# A nanobody interface on a putative pre-16S rRNA nuclease

The target was a bacterial protein annotated as a putative pre-16S rRNA nuclease. Its binding site combined a short strand with a helical surface, where leucines lay among charged and polar side chains.

Target sequence: MKGRVLAVDYGSRRIGLALSDPTGTATEPLPTVERRGDDQAAREVAEVARQRGARTVVVGLPLRLDGTEGPQAQAARRFALRLEQYAGVPVRLWDERLTSVQAERLLVDGGIRRARRRLLRDQLSAALLLRSFLEAQPDP

Starting nanobody sequence: EVQLVESGGGLVQAGGSLRLFCAASGFTVRGEFMAWLRQAPGKRREWVALIIGVRTTHYADSVKDRFTISRDNAKNTVSLQMNSLKPEDTAIYFCARIGYNGFDLWGQGTQVTVSS

A model of the two together, with the target as the first chain:
Amino acid sequence: MKGRVLAVDYGSRRIGLALSDPTGTATEPLPTVERRGDDQAAREVAEVARQRGARTVVVGLPLRLDGTEGPQAQAARRFALRLEQYAGVPVRLWDERLTSVQAERLLVDGGIRRARRRLLRDQLSAALLLRSFLEAQPDP
Amino acid sequence: EVQLVESGGGLVQAGGSLRLFCAASGFTVRGEFMAWLRQAPGKRREWVALIIGVRTTHYADSVKDRFTISRDNAKNTVSLQMNSLKPEDTAIYFCARIGYNGFDLWGQGTQVTVSS
Repeated sequence: MKGRVLAVDYGSRRIGLALSDPTGTATEPLPTVERRGDDQAAREVAEVARQRGARTVVVGLPLRLDGTEGPQAQAARRFALRLEQYAGVPVRLWDERLTSVQAERLLVDGGIRRARRRLLRDQLSAALLLRSFLEAQPDP
Repeated sequence: EVQLVESGGGLVQAGGSLRLFCAASGFTVRGEFMAWLRQAPGKRREWVALIIGVRTTHYADSVKDRFTISRDNAKNTVSLQMNSLKPEDTAIYFCARIGYNGFDLWGQGTQVTVSS
């Protein structure tokens, strides 16, 4: 993948973000965006993409286990369409079944308090989404 | 071939320090999500430290402020600095990579024994 990729883990209250380096070999979680509405959140995420020099944005599509779209996946898809209006770079959807559940399972074993666990889960979910996307891409 | 090899374990007195190393081969640790986990006798394996980006780290509450995970990209290693060790830190310590579906690569482990 050529250039930085910004991963977006859409949520009803908070949007998780992670950013790759230009070569696509390293990732870093970014601060979450508070969602007060999809238009406000899309504008803020697009600004993050611009400020951080992202060449591609990927939005997670939280499909059901059988591969179908539920309400969360439909909401993520609608958000991706809104984001595309502001981003100025390609916006892609990426299949991320179970990412939040897997992140939560990893964190429970460490005995982390519930409030701190929620923040770390959001960071981990966005970072796992980004790595999954990057690993599936051909080398530049 | 892809593998992780831990080293640096041993016997140490309570209150002492020890540094564990995890050498990776077949892939680069840069940008990988890496963890240290431990398993005490009769207990299930638990993670103690995560590194999920260039500088984003997290710790289990039981080791917070005593343990530090770090990455050395030039040597392709991840390390765990363990300070103020307690007998309850006695365990086999494992280095692992966090993949899409959980921990997808494990080392063989290194024993840490903390005596009082």

Residues are numbered sequentially along each chain, without an antibody scheme. All structures and outcomes described here were computed, and none was measured experimentally.

In the starting model, the binder's CDR2 ran along target E28 and P29, CDR1 reached target D21 and the helix carrying R131, and CDR3 met target Q102, L106 and S132. Each variant was compared with its parent sequence, the best design up to that point.

## Contacts of CDR3 and CDR2

The CDR3 edit F103L lowered the binder's predicted affinity. F103 had rested against target L106, whereas the leucine variant could not be placed reliably. The broad aromatic ring may have covered this hydrophobic spot better, and it was retained.

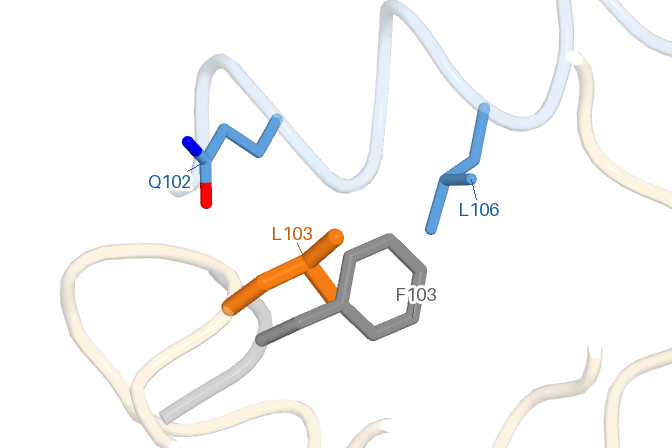
F103L is shown beside target Q102 and L106, with the old side chain in gray, the new one in orange and target residues in blue. Dashes in these pictures mark polar contacts in a single prediction; the text goes by what most predictions agree on, which may be fewer bonds.

For the CDR2 variant G53D, binding was expected to be weaker than that of the parent sequence. G53 had only grazed target T27, E28 and P29, and the variant's binding geometry was uncertain. Aspartate plausibly crowded the strand or was repelled by E28, and the edit was dropped.

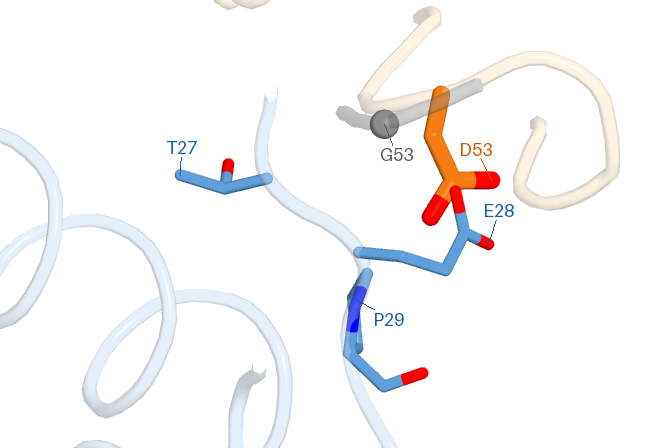
The G53D variant is laid onto the earlier design's pose beside target T27, E28 and P29.

The predictions placed Y100V, in CDR3, far above the parent sequence. Tyrosine had hydrogen-bonded to the backbone of target R97 and touched S132, and valine kept only the latter contact. Elsewhere, binder W47 gained packing against target L120, binder K64 against target R116, and binder D61 bonded to the backbone of target R113. The smaller side chain may have let the framework settle closer. V100 was carried forward.

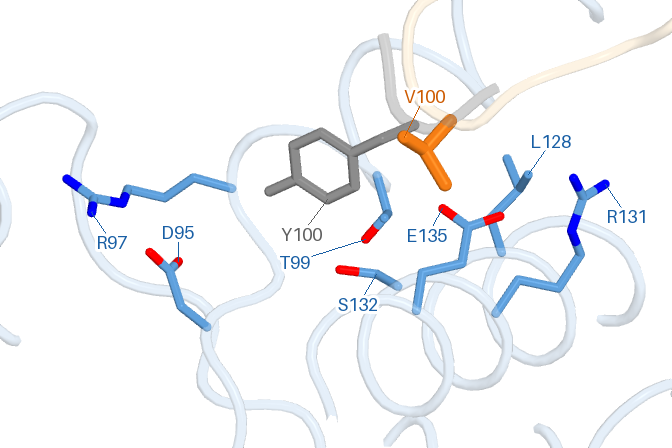
Y100V is shown among target residues including R97, R131 and S132.

Together, the CDR2 edits I52L and V54S were predicted to be highly detrimental to binding. I52 had fitted against target P29, Q123 and L124, while the V54 backbone bonded to target E28. No dependable arrangement emerged for the variant, which was discarded. Both edits removed β-branched residues, which favor extended strands, but neither could be blamed individually.

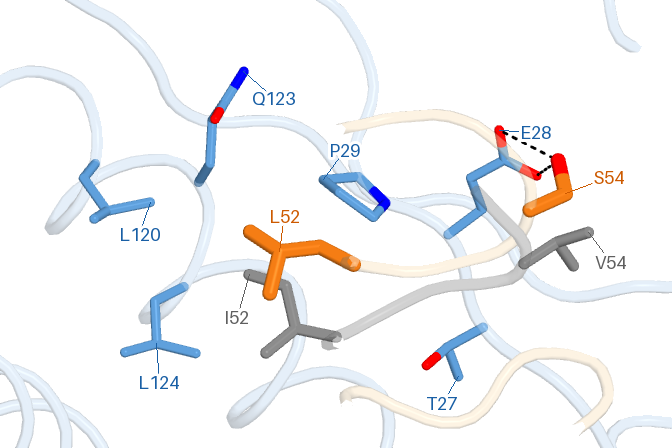
I52L and V54S are shown with target T27, E28, P29, L120, Q123 and L124.

## Around the target helix bearing Q102 and L106

The binder with G99I was a weaker predicted hit than the parent sequence. This CDR3 glycine had made only glancing contact with target Q102 and L128. Isoleucine gained a backbone hydrogen bond to Q102, but binder W47, Y59 and D61 each lost a contact, with target L120, R116 and R113 respectively. The added bulk may have shifted the nanobody, and glycine was kept.

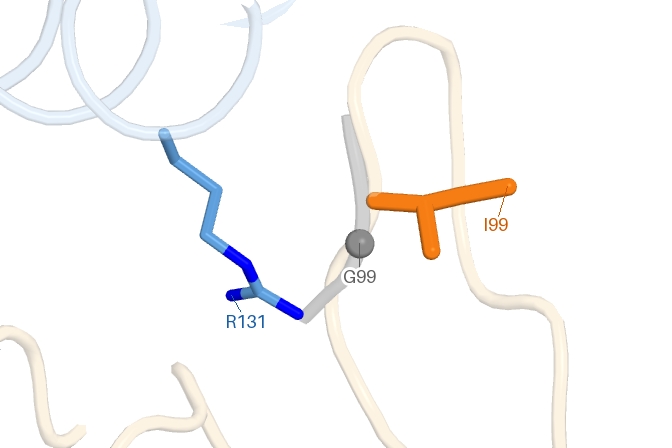
G99I is shown with target R131.

When the binder was modified through R55K and G102Y, its modelled affinity rose. In CDR2, lysine preserved the backbone hydrogen bond to target E28. In CDR3, tyrosine exchanged glycine's backbone bond to target Q102 for packing along R105, L106 and D109, with hydrogen bonds to D109 and the R105 backbone. Binder G99 now bonded to target Q102, and binder I98 reached target L106. This wider coverage may have outweighed the loss of binder E32's salt bridge to target R131 and binder V100's contact with target S132. Both edits were adopted, although neither was tested alone.

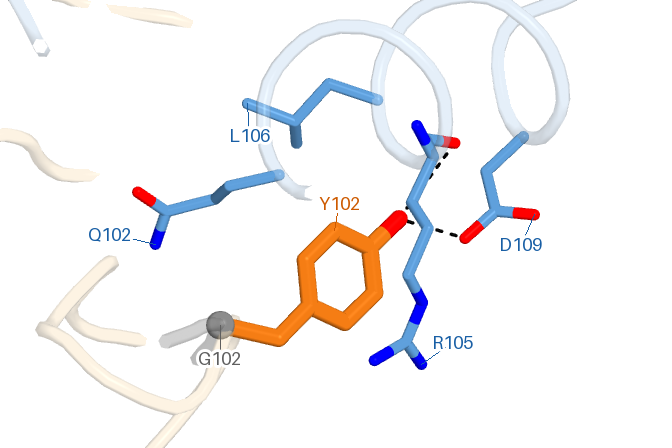
G102Y is shown with target Q102, R105, L106 and D109.

For the CDR3 variant D104Y, expected binding was far weaker than for the parent sequence. Aspartate had made no consistent target contact, whereas tyrosine leaned on target L106, and binder E32 and V100 gained contacts with target R131. However, binder I52, V54 and D61 lost interactions with target Q123, T27 and R113 respectively. The local gain apparently came at the expense of the wider fit, and D104 stayed.

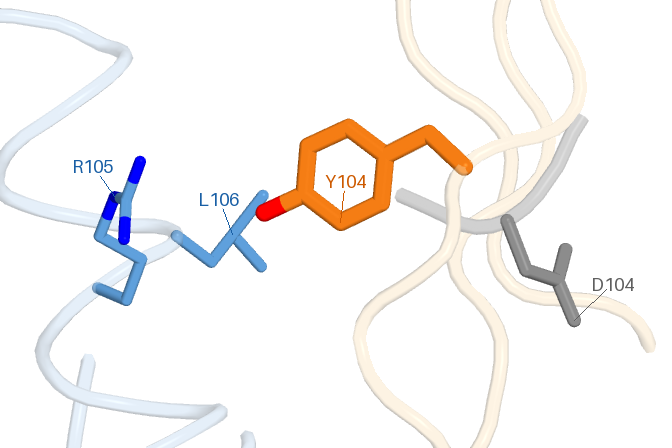
D104Y is shown near target R105 and L106, with the old binder laid onto the new pose.

## The end of CDR2 and the other loops

Computation ranked Y59S, at the end of CDR2, above the parent sequence. Both residues bonded to target R116 through their backbone. Binder Y102 gained packing against target Q102, while binder T56 lost its backbone bond to target E28 and binder K64 its packing against target R116. These changes did not readily explain the improvement. S59 was carried forward.

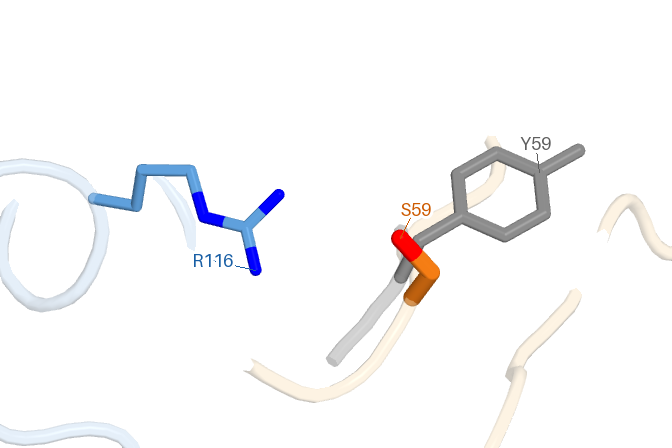
Y59S is shown beside target R116.

For predicted binding, the combination of R30Y in CDR1 and Y102S in CDR3 was beneficial. R30 had formed a salt bridge with target D21 and a hydrogen bond to T25, whereas Y30 lay against target T25 and A26. S102 gave up tyrosine's extensive contacts and merely brushed target Q102 and R105. Binder I98 left target L106, but binder T56 recovered its backbone bond to target E28, and binder V100 settled against target R131 and S132. Both edits were kept. Their contributions could not be separated, but a ring at position 102 appeared dispensable in this setting.

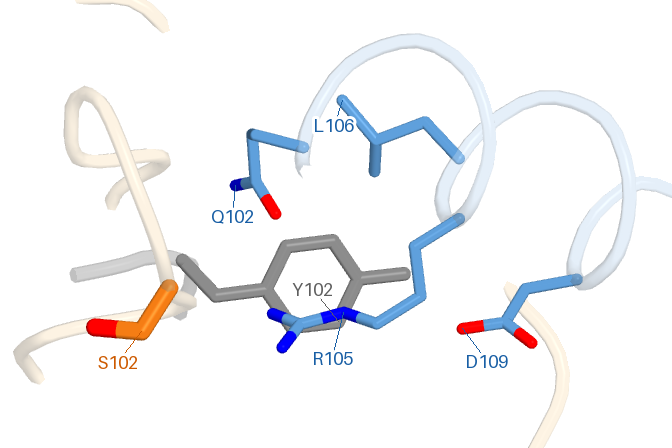
Y102S is shown with target Q102, R105, L106 and D109.

With F33R and S59P, the binder was a far weaker predicted hit than the parent sequence. F33 in CDR1 had covered target A127, L128 and R131, and the S59 backbone had bonded to target R116. The variant yielded no trustworthy binding geometry. Arginine may have been ill suited to a nonpolar patch beside a positive charge, and proline may have distorted the CDR2 backbone. Either could have been responsible, and both were rejected.

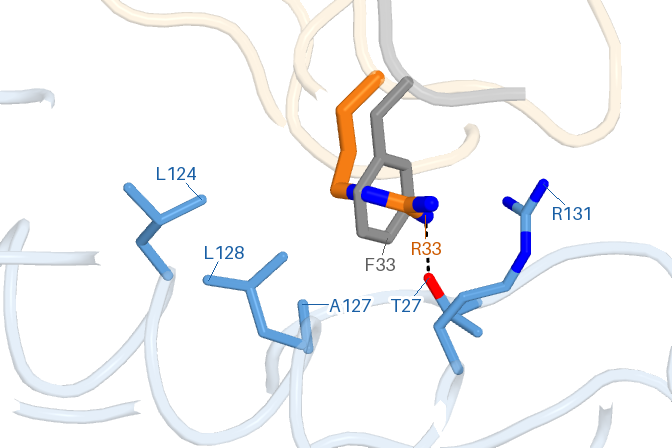
F33R is shown with target T27, L124, A127, L128 and R131.

## CDR3 beside target R131 and S132

Restoring tyrosine through V100Y made predicted affinity fall sharply. Valine had contacted target R131 and S132, whereas tyrosine contacted L98 and S132, and binder I52 gained packing against target P29. The result agreed with the earlier exchange at this position and suggested that a large ring fitted poorly. Valine remained.

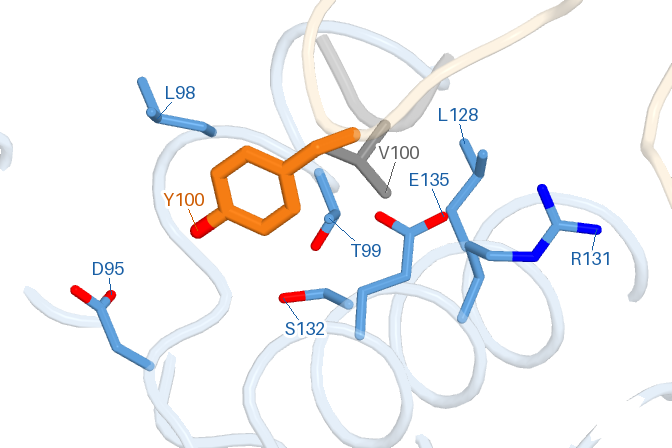
V100Y is shown among target residues including L98, R131 and S132.

For the V100G variant, binding was expected to be much weaker than that of the parent sequence. Glycine scarcely reached target Q102 and R131. The backbones of binder I98 and G99 gained bonds to target R131, but binder G31 lost its own, and binder H58 lost contact with target L119. Small size alone therefore seemed insufficient. Valine, which was retained, probably supplied both compact packing and backbone restraint.

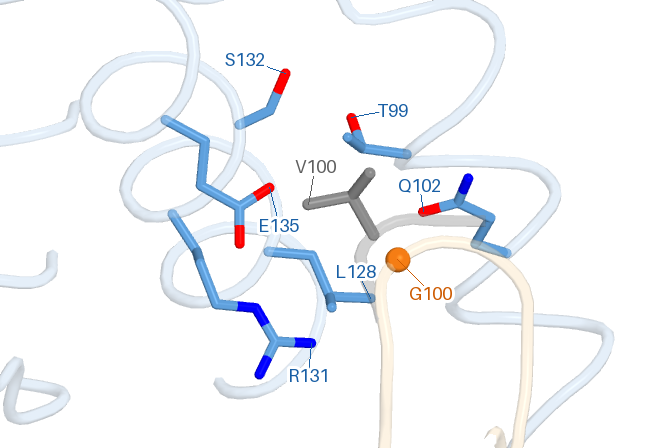
V100G is shown among target residues including Q102, R131 and S132.

## Along the CDR2 hairpin

The predictions put K55D far below the parent sequence. The lysine backbone had bonded to target E28, but aspartate held no stable contact. Binder T56 also lost its backbone bond to target E28 and binder H58 its packing against target L119, although binder N101 reached target L98. Because arginine and lysine had both supported the strand contact, repulsion between aspartate and target E28 was a plausible cause. K55 was kept.

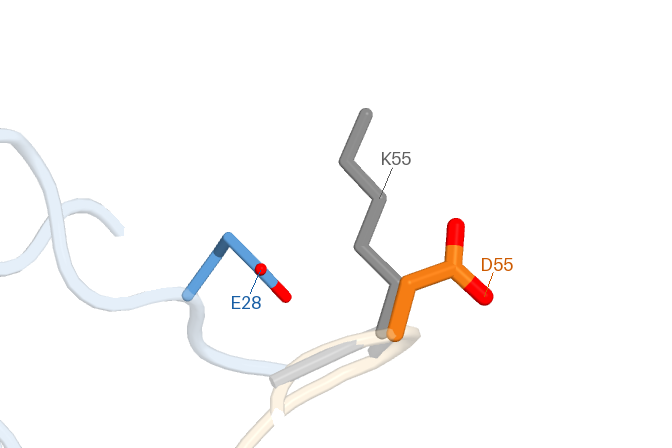
K55D is shown beside target E28.

S59R was strongly detrimental to modelled binding. The backbone hydrogen bond to target R116 disappeared, and arginine only skimmed target I112. Tyrosine had maintained that bond despite its bulk, so positive charge near the target's arginine-rich segment was a likelier problem than size alone. Serine remained.

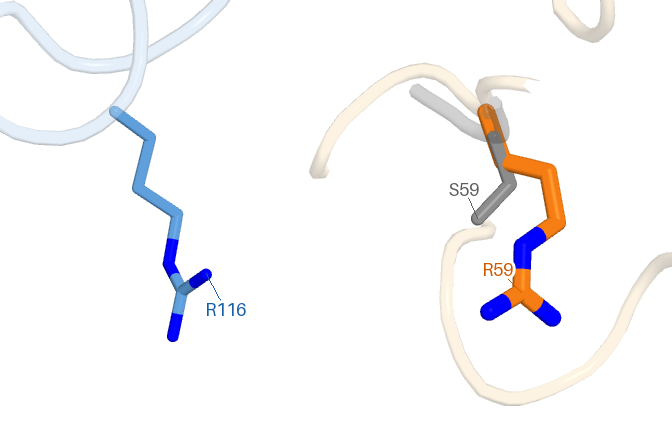
S59R is shown beside target R116.

The binder carrying Y30R and G53W was a much weaker predicted hit than the parent sequence. Y30 had lain against target T25 and A26, and G53 had lightly touched the target strand; the variant's position could not be established. Arginine at position 30 had been compatible with well-defined complexes, making crowding by tryptophan the more plausible cause, although this was not isolated. Neither edit was adopted.

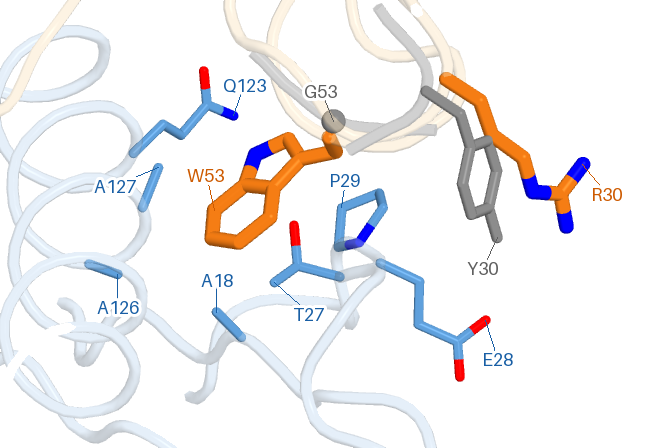
G53W and Y30R are shown with target residues including T27, E28, P29, Q123 and A127.

## The interface as a whole

The best design came from the variant that introduced R30Y and Y102S. Relative to the start, it carried R30Y, R55K, Y59S, Y100V and G102S, and it was predicted to bind far better, with a confidently modelled interface.

Final nanobody sequence: EVQLVESGGGLVQAGGSLRLFCAASGFTVYGEFMAWLRQAPGKRREWVALIIGVKTTHSADSVKDRFTISRDNAKNTVSLQMNSLKPEDTAIYFCARIGVNSFDLWGQGTQVTVSS

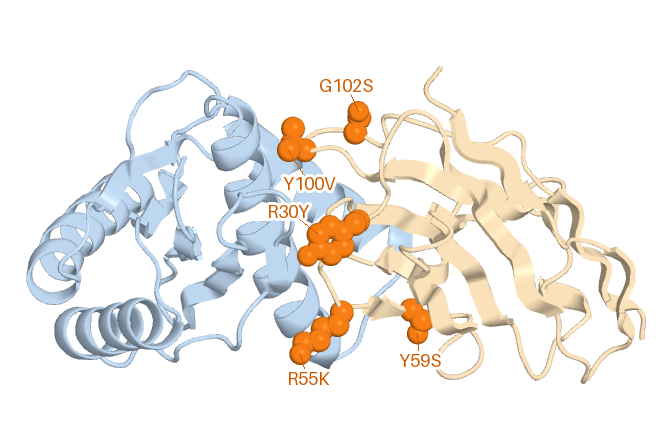
The final complex is shown with the target in pale blue, the binder in pale orange and side chains that differ from the start as orange spheres.

The predictions favored a binder with hydrophobic side chains against the target helices: F33 on target A127 and L128, I52 on target L124, F103 on target L106, and W47 and H58 around target L120. Backbone hydrogen bonds from binder residues 54 to 56 held the target strand, while acidic binder E32 and D61 paired with target R131 and R116.

Within the binder, they preferred compact valine at position 100, small polar serine at 59, glycine at 53 and 99, and aspartate at 104. Y30, K55 and S102 were each gained only as part of a paired edit. They disfavored acidic residues near target E28, arginine at binder position 59, either tyrosine or glycine at 100, and added bulk at 99 or 104, where new local contacts came with losses across the rest of the interface.